User: A phenylalanine flanked by two glutamates marks this site on a Fis-type helix-turn-helix protein from Zetaproteobacteria. I want to understand how a nanobody fits it.

The target sequence, possibly one domain of the protein: MKRILVIEDQTSIREIVSDLLREFELADTVAEADSIEQARQLLADACWDAIITDMSLSDGNILDLIESMQLQGYAFPPILLMSGFLYGESELRARKTGIRHILSKPFVPSKLIDCVQLMLESGRHAK

The starting nanobody: DVQLQASGGGSVQAGGSLRLSCVASQNIYDFAILGWYRQVPGSQRERVALIVDDRIAYAGSVEGRFTISRDNAKNSIYLQMNNLKPEDSAVYYCRARLGRVYWGQGTQVTVSS

The predicted pose of the binder on its target:
Amino acid sequence: MKRILVIEDQTSIREIVSDLLREFELADTVAEADSIEQARQLLADACWDAIITDMSLSDGNILDLIESMQLQGYAFPPILLMSGFLYGESELRARKTGIRHILSKPFVPSKLIDCVQLMLESGRHAK
Amino acid sequence: DVQLQASGGGSVQAGGSLRLSCVASQNIYDFAILGWYRQVPGSQRERVALIVDDRIAYAGSVEGRFTISRDNAKNSIYLQMNNLKPEDSAVYYCRARLGRVYWGQGTQVTVSS
């Protein structure tokens, strides 16, 4: 049973990502967060097999949340980071948190499917 | 607003074939996700086949028997259904995702044994 959390403040993007996950059977459960605050609550309340997140949300940068939770001992599942631009310092910062999967926005829907499949094969579900 | 019109349903004996069509009111290439779903009374709609870009997925129960395709010039998607079985009897709906989801009107497929 795969549980995936989608973190994205733009409704149309969030719904397309969730639709792809459900319809290609990449997840059994899809939960959505439209803000850092909502993401924090969902991360605290359940375990996730993967996270798909935008880097910038209306209430902050997801890397701030990830870093703060890692300092408190939280072990994140594989993360797919969606970003319009990822340059130098921002890219290094993302990689320091352990993020290995990045998808440029705007994205082609089939590429999102590919990234998620790769992420799930190489992540916490390795046997 | 987007409109989808499904057609091509009918009655056929087991082992027979049908081809469903769905015509969209705008360029079919604009949709992120295109597909066919089916529903038996009292049940949830179930995915039958999807197209996303060049990627196609089928429900396991129809794989090898059904083929989804599209014709962008005609703003249409199709479902070729071969070797039909009584359990394929359902109302078939086309579905398209452009920001929101749009559903066609259903077309009935009835397969007699």

Advisor: Every structure and binding effect here is a computer prediction, with nothing measured. Numbering runs sequentially along each chain, without an antibody scheme. Each variant is compared with the baseline, the best design so far.

User: What do R55→K, A57→N and R97→L do together? In the binder's CDR2, R55 touches the target's F24, pairs with D114 and hydrogen-bonds to Q117, while A57 meets F24. In CDR3, R97 lies along I16 and forms salt bridges with E15 and D19.

Advisor: The variant ranks far worse, so the starting design stays. K55 keeps the D114 bridge and N57 still meets F24, but L97 only rests against I16 and D19. Its lost charge is a plausible cause, though this variant cannot separate the replacements.

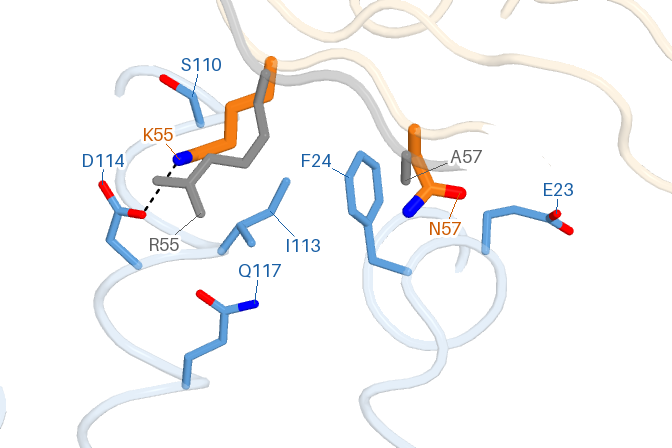
R55→K and A57→N near the target's F24, D114 and Q117, with old side chains gray, new ones orange and target residues blue. In every panel, a dashed line is a polar contact in that particular model; the description keeps to bonds found in a majority of the models.

User: What about I33→A in CDR1, where isoleucine rests against the target's D19 and L20?

Advisor: It is predicted to bind more weakly. A33 makes no lasting contact, probably because a methyl group is too short to reach the helix.

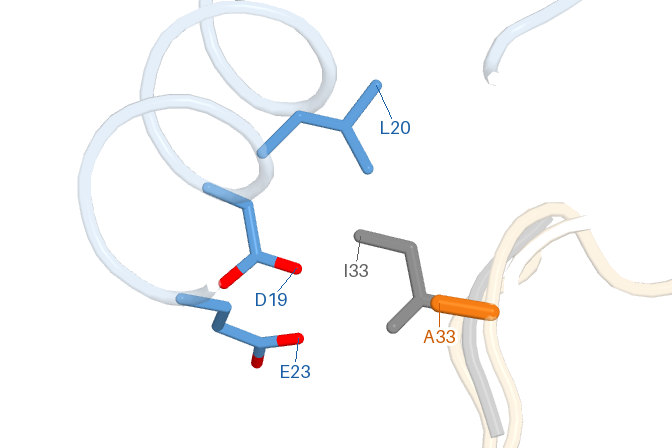
I33→A beside the target's D19, L20 and E23.

User: And A32→H, I33→F and L50→F? A32 grazes the target's P109, I33 meets D19 and L20, and L50 in CDR2 covers E23 and F24.

Advisor: This combination is far inferior by the score. H32 reaches P109 and both phenylalanines keep the old partners, but the binder's V52 loses S110 and I113. The added bulk may push the surfaces apart.

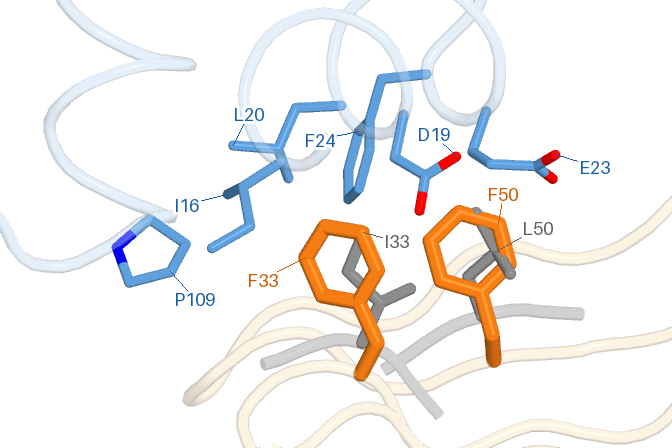
I33→F and L50→F facing the target's D19, L20, E23 and F24.

User: Suppose R97→L comes alone, replacing the arginine that spans the target's E15, I16 and D19.

Advisor: That is predicted to weaken binding greatly. The nanobody has no reliable placement, so its contacts cannot be read. Leucine cannot pair with carboxylates, which suggests that those salt bridges anchor the complex.

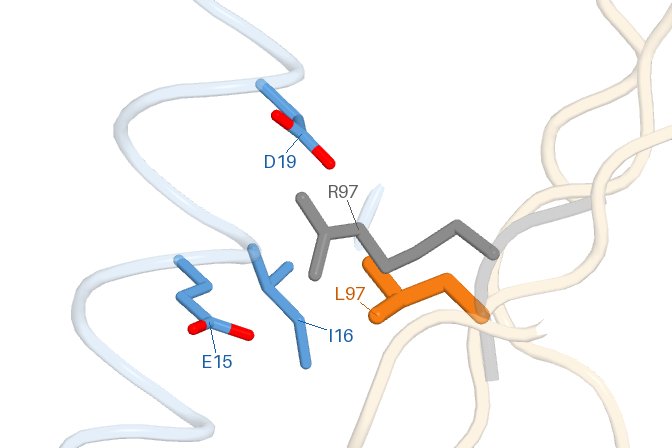
R97→L with the target's E15, I16 and D19.

User: How do L50→V, D53→A and R95→H fare? L50 covers the target's E23 and F24, D53 in CDR2 touches V108 and hydrogen-bonds to S110, and R95 in CDR3 pairs with D19.

Advisor: The variant ranks worse. V50 keeps both neighbors, but A53 only brushes S110 and H95 has no stable partner. The binder's framework residue R47 gains a bridge to E23, apparently too little to offset the lost polar bonds.

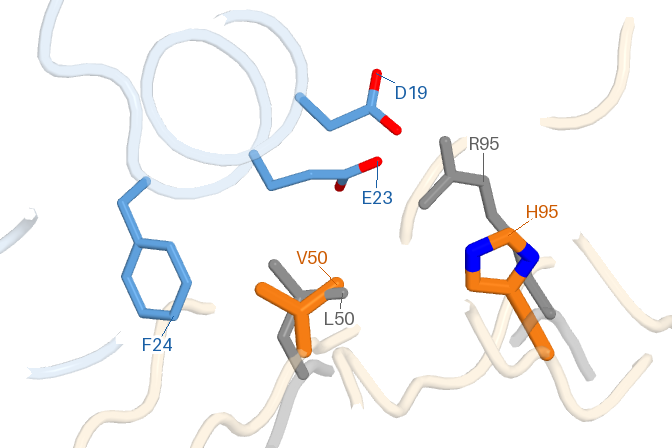
L50→V and R95→H near the target's D19, E23 and F24.

User: Take L50→G, R95→Y and R97→E. The leucine contacts the target's E23 and F24, both arginines pair with D19, and R97 also bridges to E15.

Advisor: Predicted binding is much weaker, and the complex has no dependable arrangement. Removing both positive charges and facing an acidic helix with glutamate probably causes repulsion, although the glycine may also contribute.

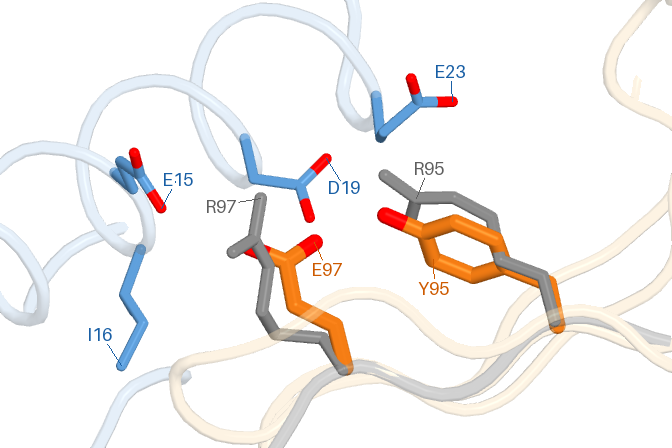
R97→E and R95→Y, overlaid on the baseline's pose, with the target's E15, D19 and E23.

User: What happens with I33→T, L50→N and R55→K? I33 sits against the target's D19 and L20, L50 against E23 and F24, and R55 reaches F24, D114 and Q117.

Advisor: This variant is predicted to bind more tightly and becomes the baseline. T33 and N50 both hydrogen-bond to E23, and T33 still touches L20. The binder's R95 adds a bridge to E23, while its Y37 lets go of that residue. K55 keeps F24 and D114, trading Q117 for S110 and I113. Polar donors probably suit the E23 carboxylate better than hydrocarbon does, but no replacement can take the credit alone.

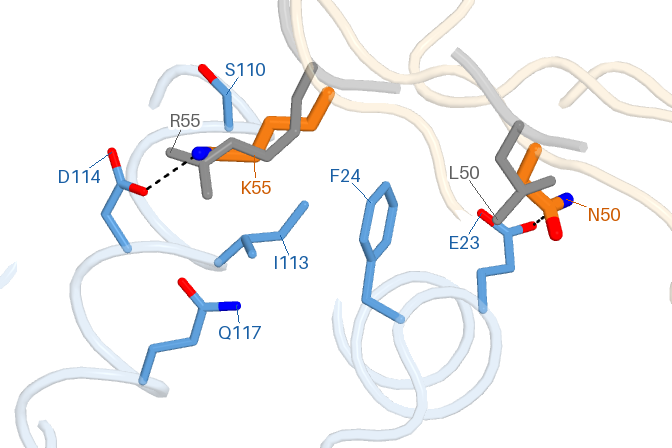
R55→K and L50→N with the target's E23, F24, I113 and D114.

User: And G99→D in CDR3? The glycine only skims the target's S12 and E15.

Advisor: It ranks better, so D99 is carried forward with T33, N50 and K55. The aspartate merely brushes S12, and the contacts do not explain the gain.

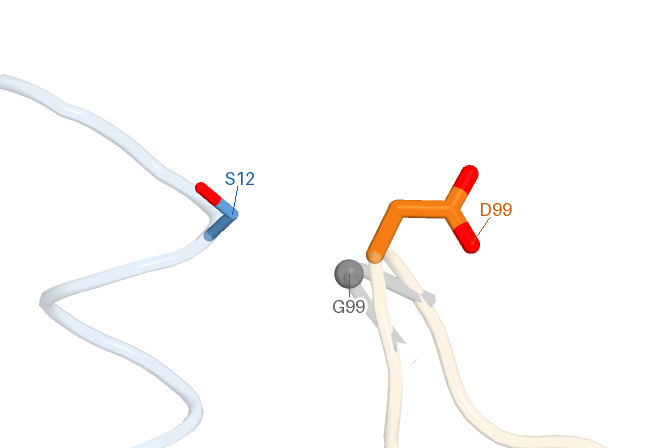
G99→D near the target's S12.

User: Consider A32→R, V52→L and I56→Y. A32 now touches the target's I16. In CDR2, V52 nestles among L20, F24, P109 and I113, and I56 grazes F24.

Advisor: Together they are predicted to weaken binding sharply. R32 gains a bridge to D19 and Y56 stays peripheral, but L52 loses L20 and I113, and T33 also leaves L20. Leucine may fit this hydrophobic hollow poorly, though its effect is not isolated.

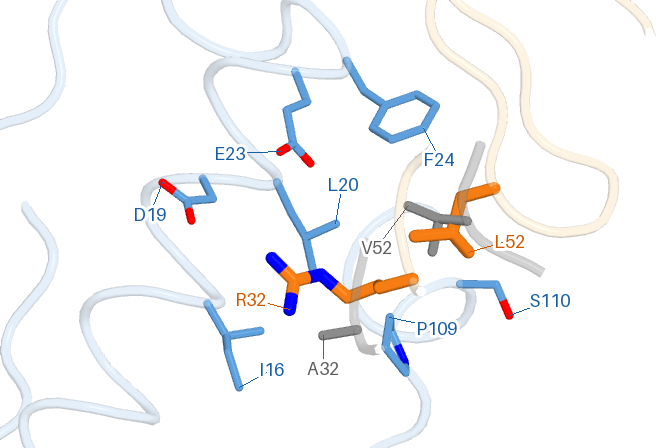
V52→L and A32→R among the target's D19, L20, F24 and P109.

User: What does R97→Y do, where arginine touches the target's I16 and bridges to E15 and D19?

Advisor: The result is far inferior by the score, with no trustworthy binding geometry. Tyrosine can donate a hydrogen bond, but that seems a poor substitute for a positive charge between acids.

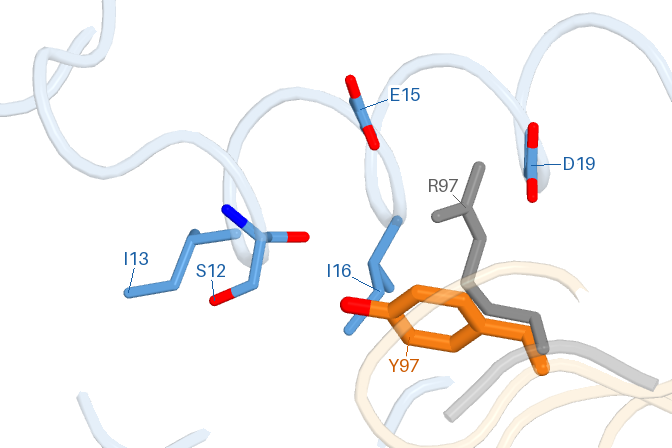
R97→Y, superimposed on the baseline's pose, beside the target's E15, I16 and D19.

User: How about V52→N, K55→H and A57→Y? All three original residues touch the target's F24. V52 also meets L20, P109 and I113, and K55 meets S110 and I113 and pairs with D114.

Advisor: They rank far worse. H55 hydrogen-bonds to D114 and the S110 backbone, and Y57 to E25, but the D114 salt bridge is gone and N52 retains only F24. The new bonds probably cannot repay that and the lost hydrophobic contact.

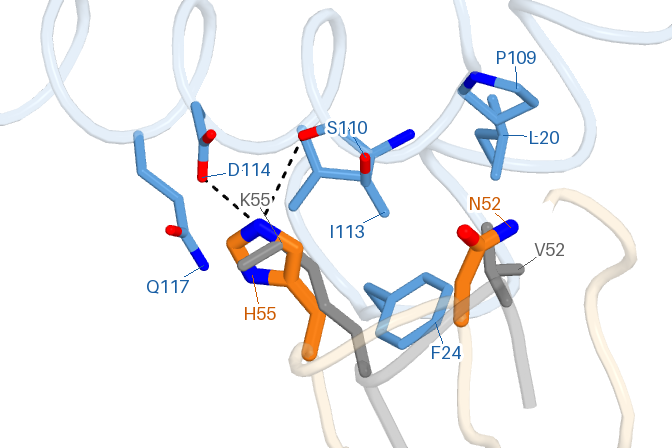
K55→H and V52→N with the target's L20, F24, I113 and D114.

User: And T33→I, Y58→F and R97→K? T33 touches the target's L20 and bonds to E23, Y58 in CDR2 skims E25, and R97 spans E15, I16 and D19.

Advisor: The variant is predicted to bind much more weakly. F58 remains marginal, I33 keeps only L20, and K97 only the D19 bridge. Lysine may not span both acids as arginine's broad guanidinium does, but the lost E23 bond could matter too.

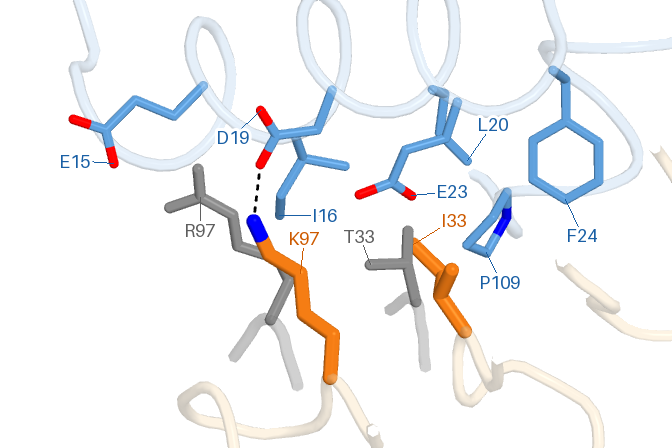
R97→K and T33→I facing the target's E15, D19, L20 and E23.

User: What about D53→N? The aspartate hydrogen-bonds to both the backbone and side chain of the target's S110.

Advisor: By the score, it is inferior. N53 keeps just the backbone bond, and the binder's T33 loses E23. A carboxylate, with both oxygens able to accept hydrogen bonds, probably suits this serine better than an amide.

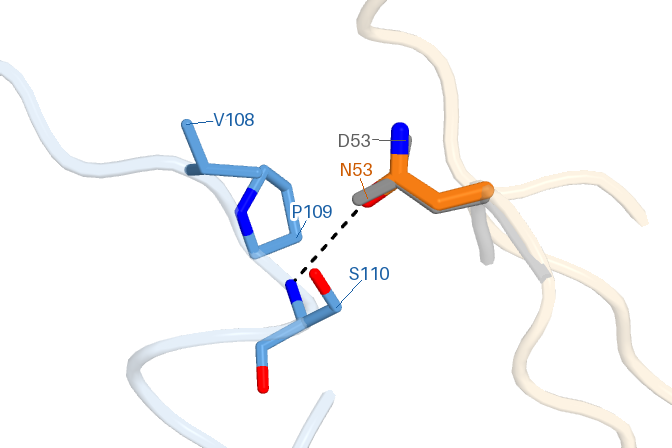
D53→N beside the target's V108, P109 and S110.

User: What is the effect of R97→W, at the arginine lying across the target's E15, I16 and D19?

Advisor: Binding is predicted to be far weaker. W97 still lies against E15 and I16 but forms no salt bridge, and T33 loses L20 and E23. Surface contact alone appears insufficient here.

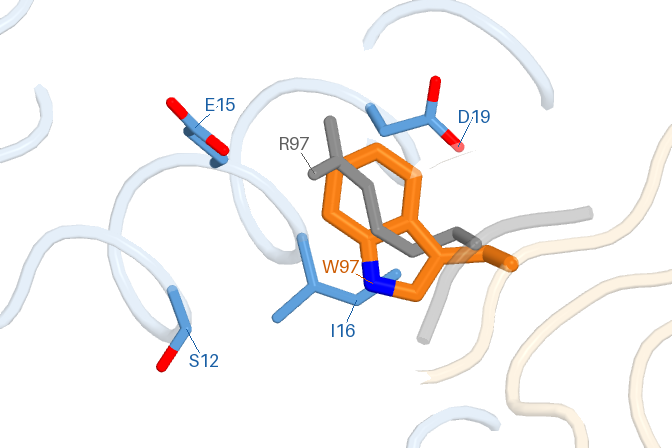
R97→W against the target's E15, I16 and D19.

User: Take N50→S, I56→V and R97→P. N50 bonds to the target's E23, I56 brushes F24, and R97 pairs with E15 and D19.

Advisor: This set ranks far worse. S50 preserves the E23 bond and V56 stays at the edge, while P97 hardly reaches D19. Given the single replacements at 97, losing arginine is the likeliest cause.

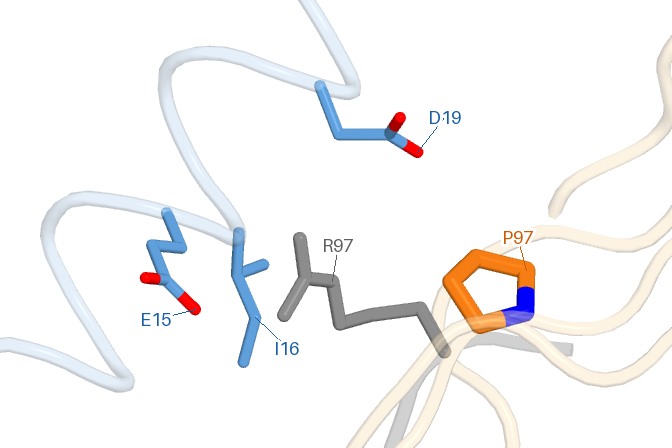
R97→P near the target's E15, I16 and D19.

User: And T33→R, where threonine contacts the target's L20 and hydrogen-bonds to E23?

Advisor: It is predicted to weaken binding substantially. Despite the nearby acids, R33 forms no salt bridge and touches only L20, while the binder's V52 loses L20 and I113. Arginine is probably too long for this spot.

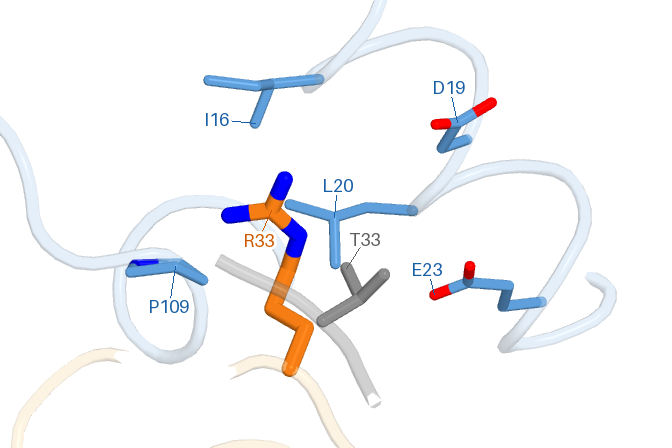
R33 replacing T33 among the target's D19, L20 and E23.

User: How does A32→F fare? The alanine rests on the target's I16.

Advisor: It ranks about the same, and A32 stays. F32 keeps I16 and adds P109, so there seems to be room for a ring but no clear reward.

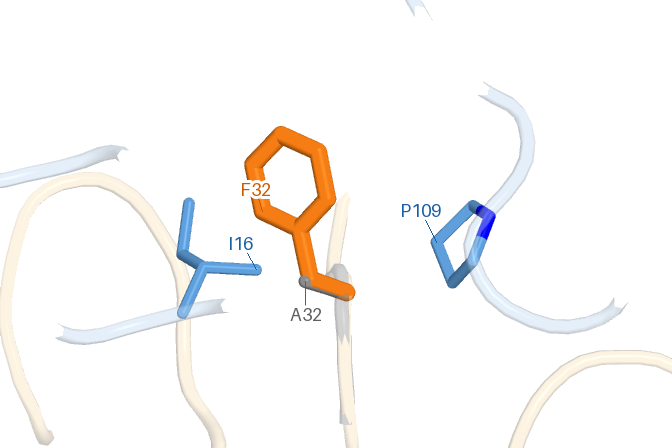
A32→F with the target's I16 and P109.

User: What does R97→L do on the present baseline, where arginine still meets the target's E15, I16 and D19?

Advisor: Again it is far inferior by the score. This time a pose emerges, with L97 against I16 and D19, but the salt bridges are absent and T33 loses E23. The earlier gains apparently cannot compensate.

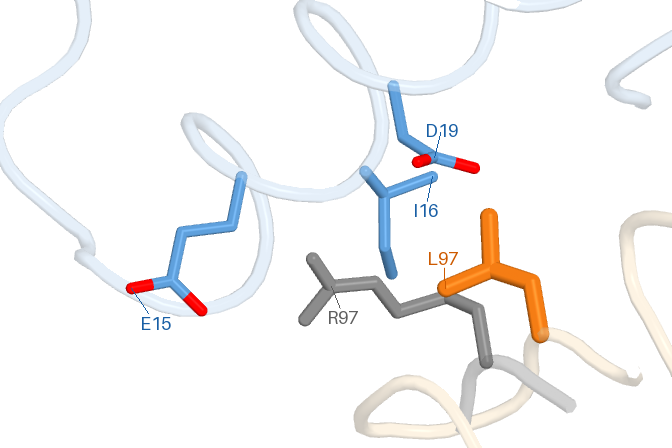
R97→L alongside the target's E15, I16 and D19.

User: And R95→K? This arginine pairs with the target's D19 and E23.

Advisor: Predicted binding is essentially unchanged, so R95 is retained. K95 makes the same bridges, suggesting that either positive side chain serves here.

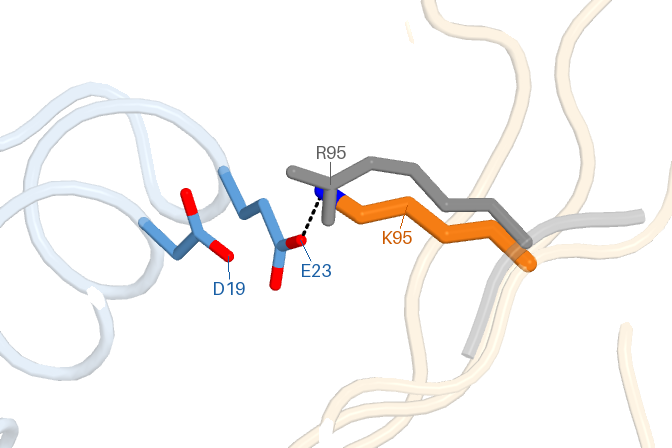
R95→K with the target's D19 and E23.

User: Which design comes out best overall?

Advisor: The one carrying I33→T, L50→N, R55→K and G99→D. It ranks far better than the start, and its interface is predicted with confidence.

Its sequence: DVQLQASGGGSVQAGGSLRLSCVASQNIYDFATLGWYRQVPGSQRERVANIVDDKIAYAGSVEGRFTISRDNAKNSIYLQMNNLKPEDSAVYYCRARLDRVYWGQGTQVTVSS

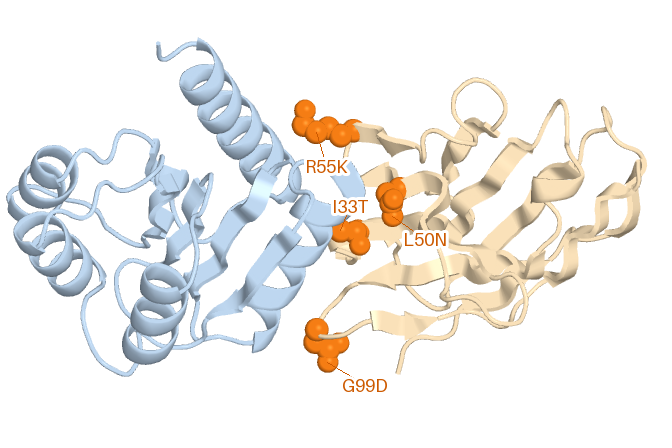
The whole final complex, with the target pale blue, the binder pale orange and the changed side chains as orange spheres.

User: So what does this target want from a binder?

Advisor: The predictions favor positive charge along the target's acidic helix: arginine at binder position 97 for E15 and D19, and arginine or lysine at 95 for D19 and E23. Framework R47 pairs with E25. They also favor small hydrogen-bond donors around E23, as in T33 and N50, which arrive together with K55, the partner of D114. Compact, hydrophobic V52 fits among the target's L20, F24, P109 and I113, and D53 accepts hydrogen bonds from S110. D99 helps for unclear reasons.

They disfavor every tested departure from R97, alanine or arginine at 33, and asparagine at 53. Larger or polar residues at 52 also look unpromising, though that evidence comes only from combined replacements.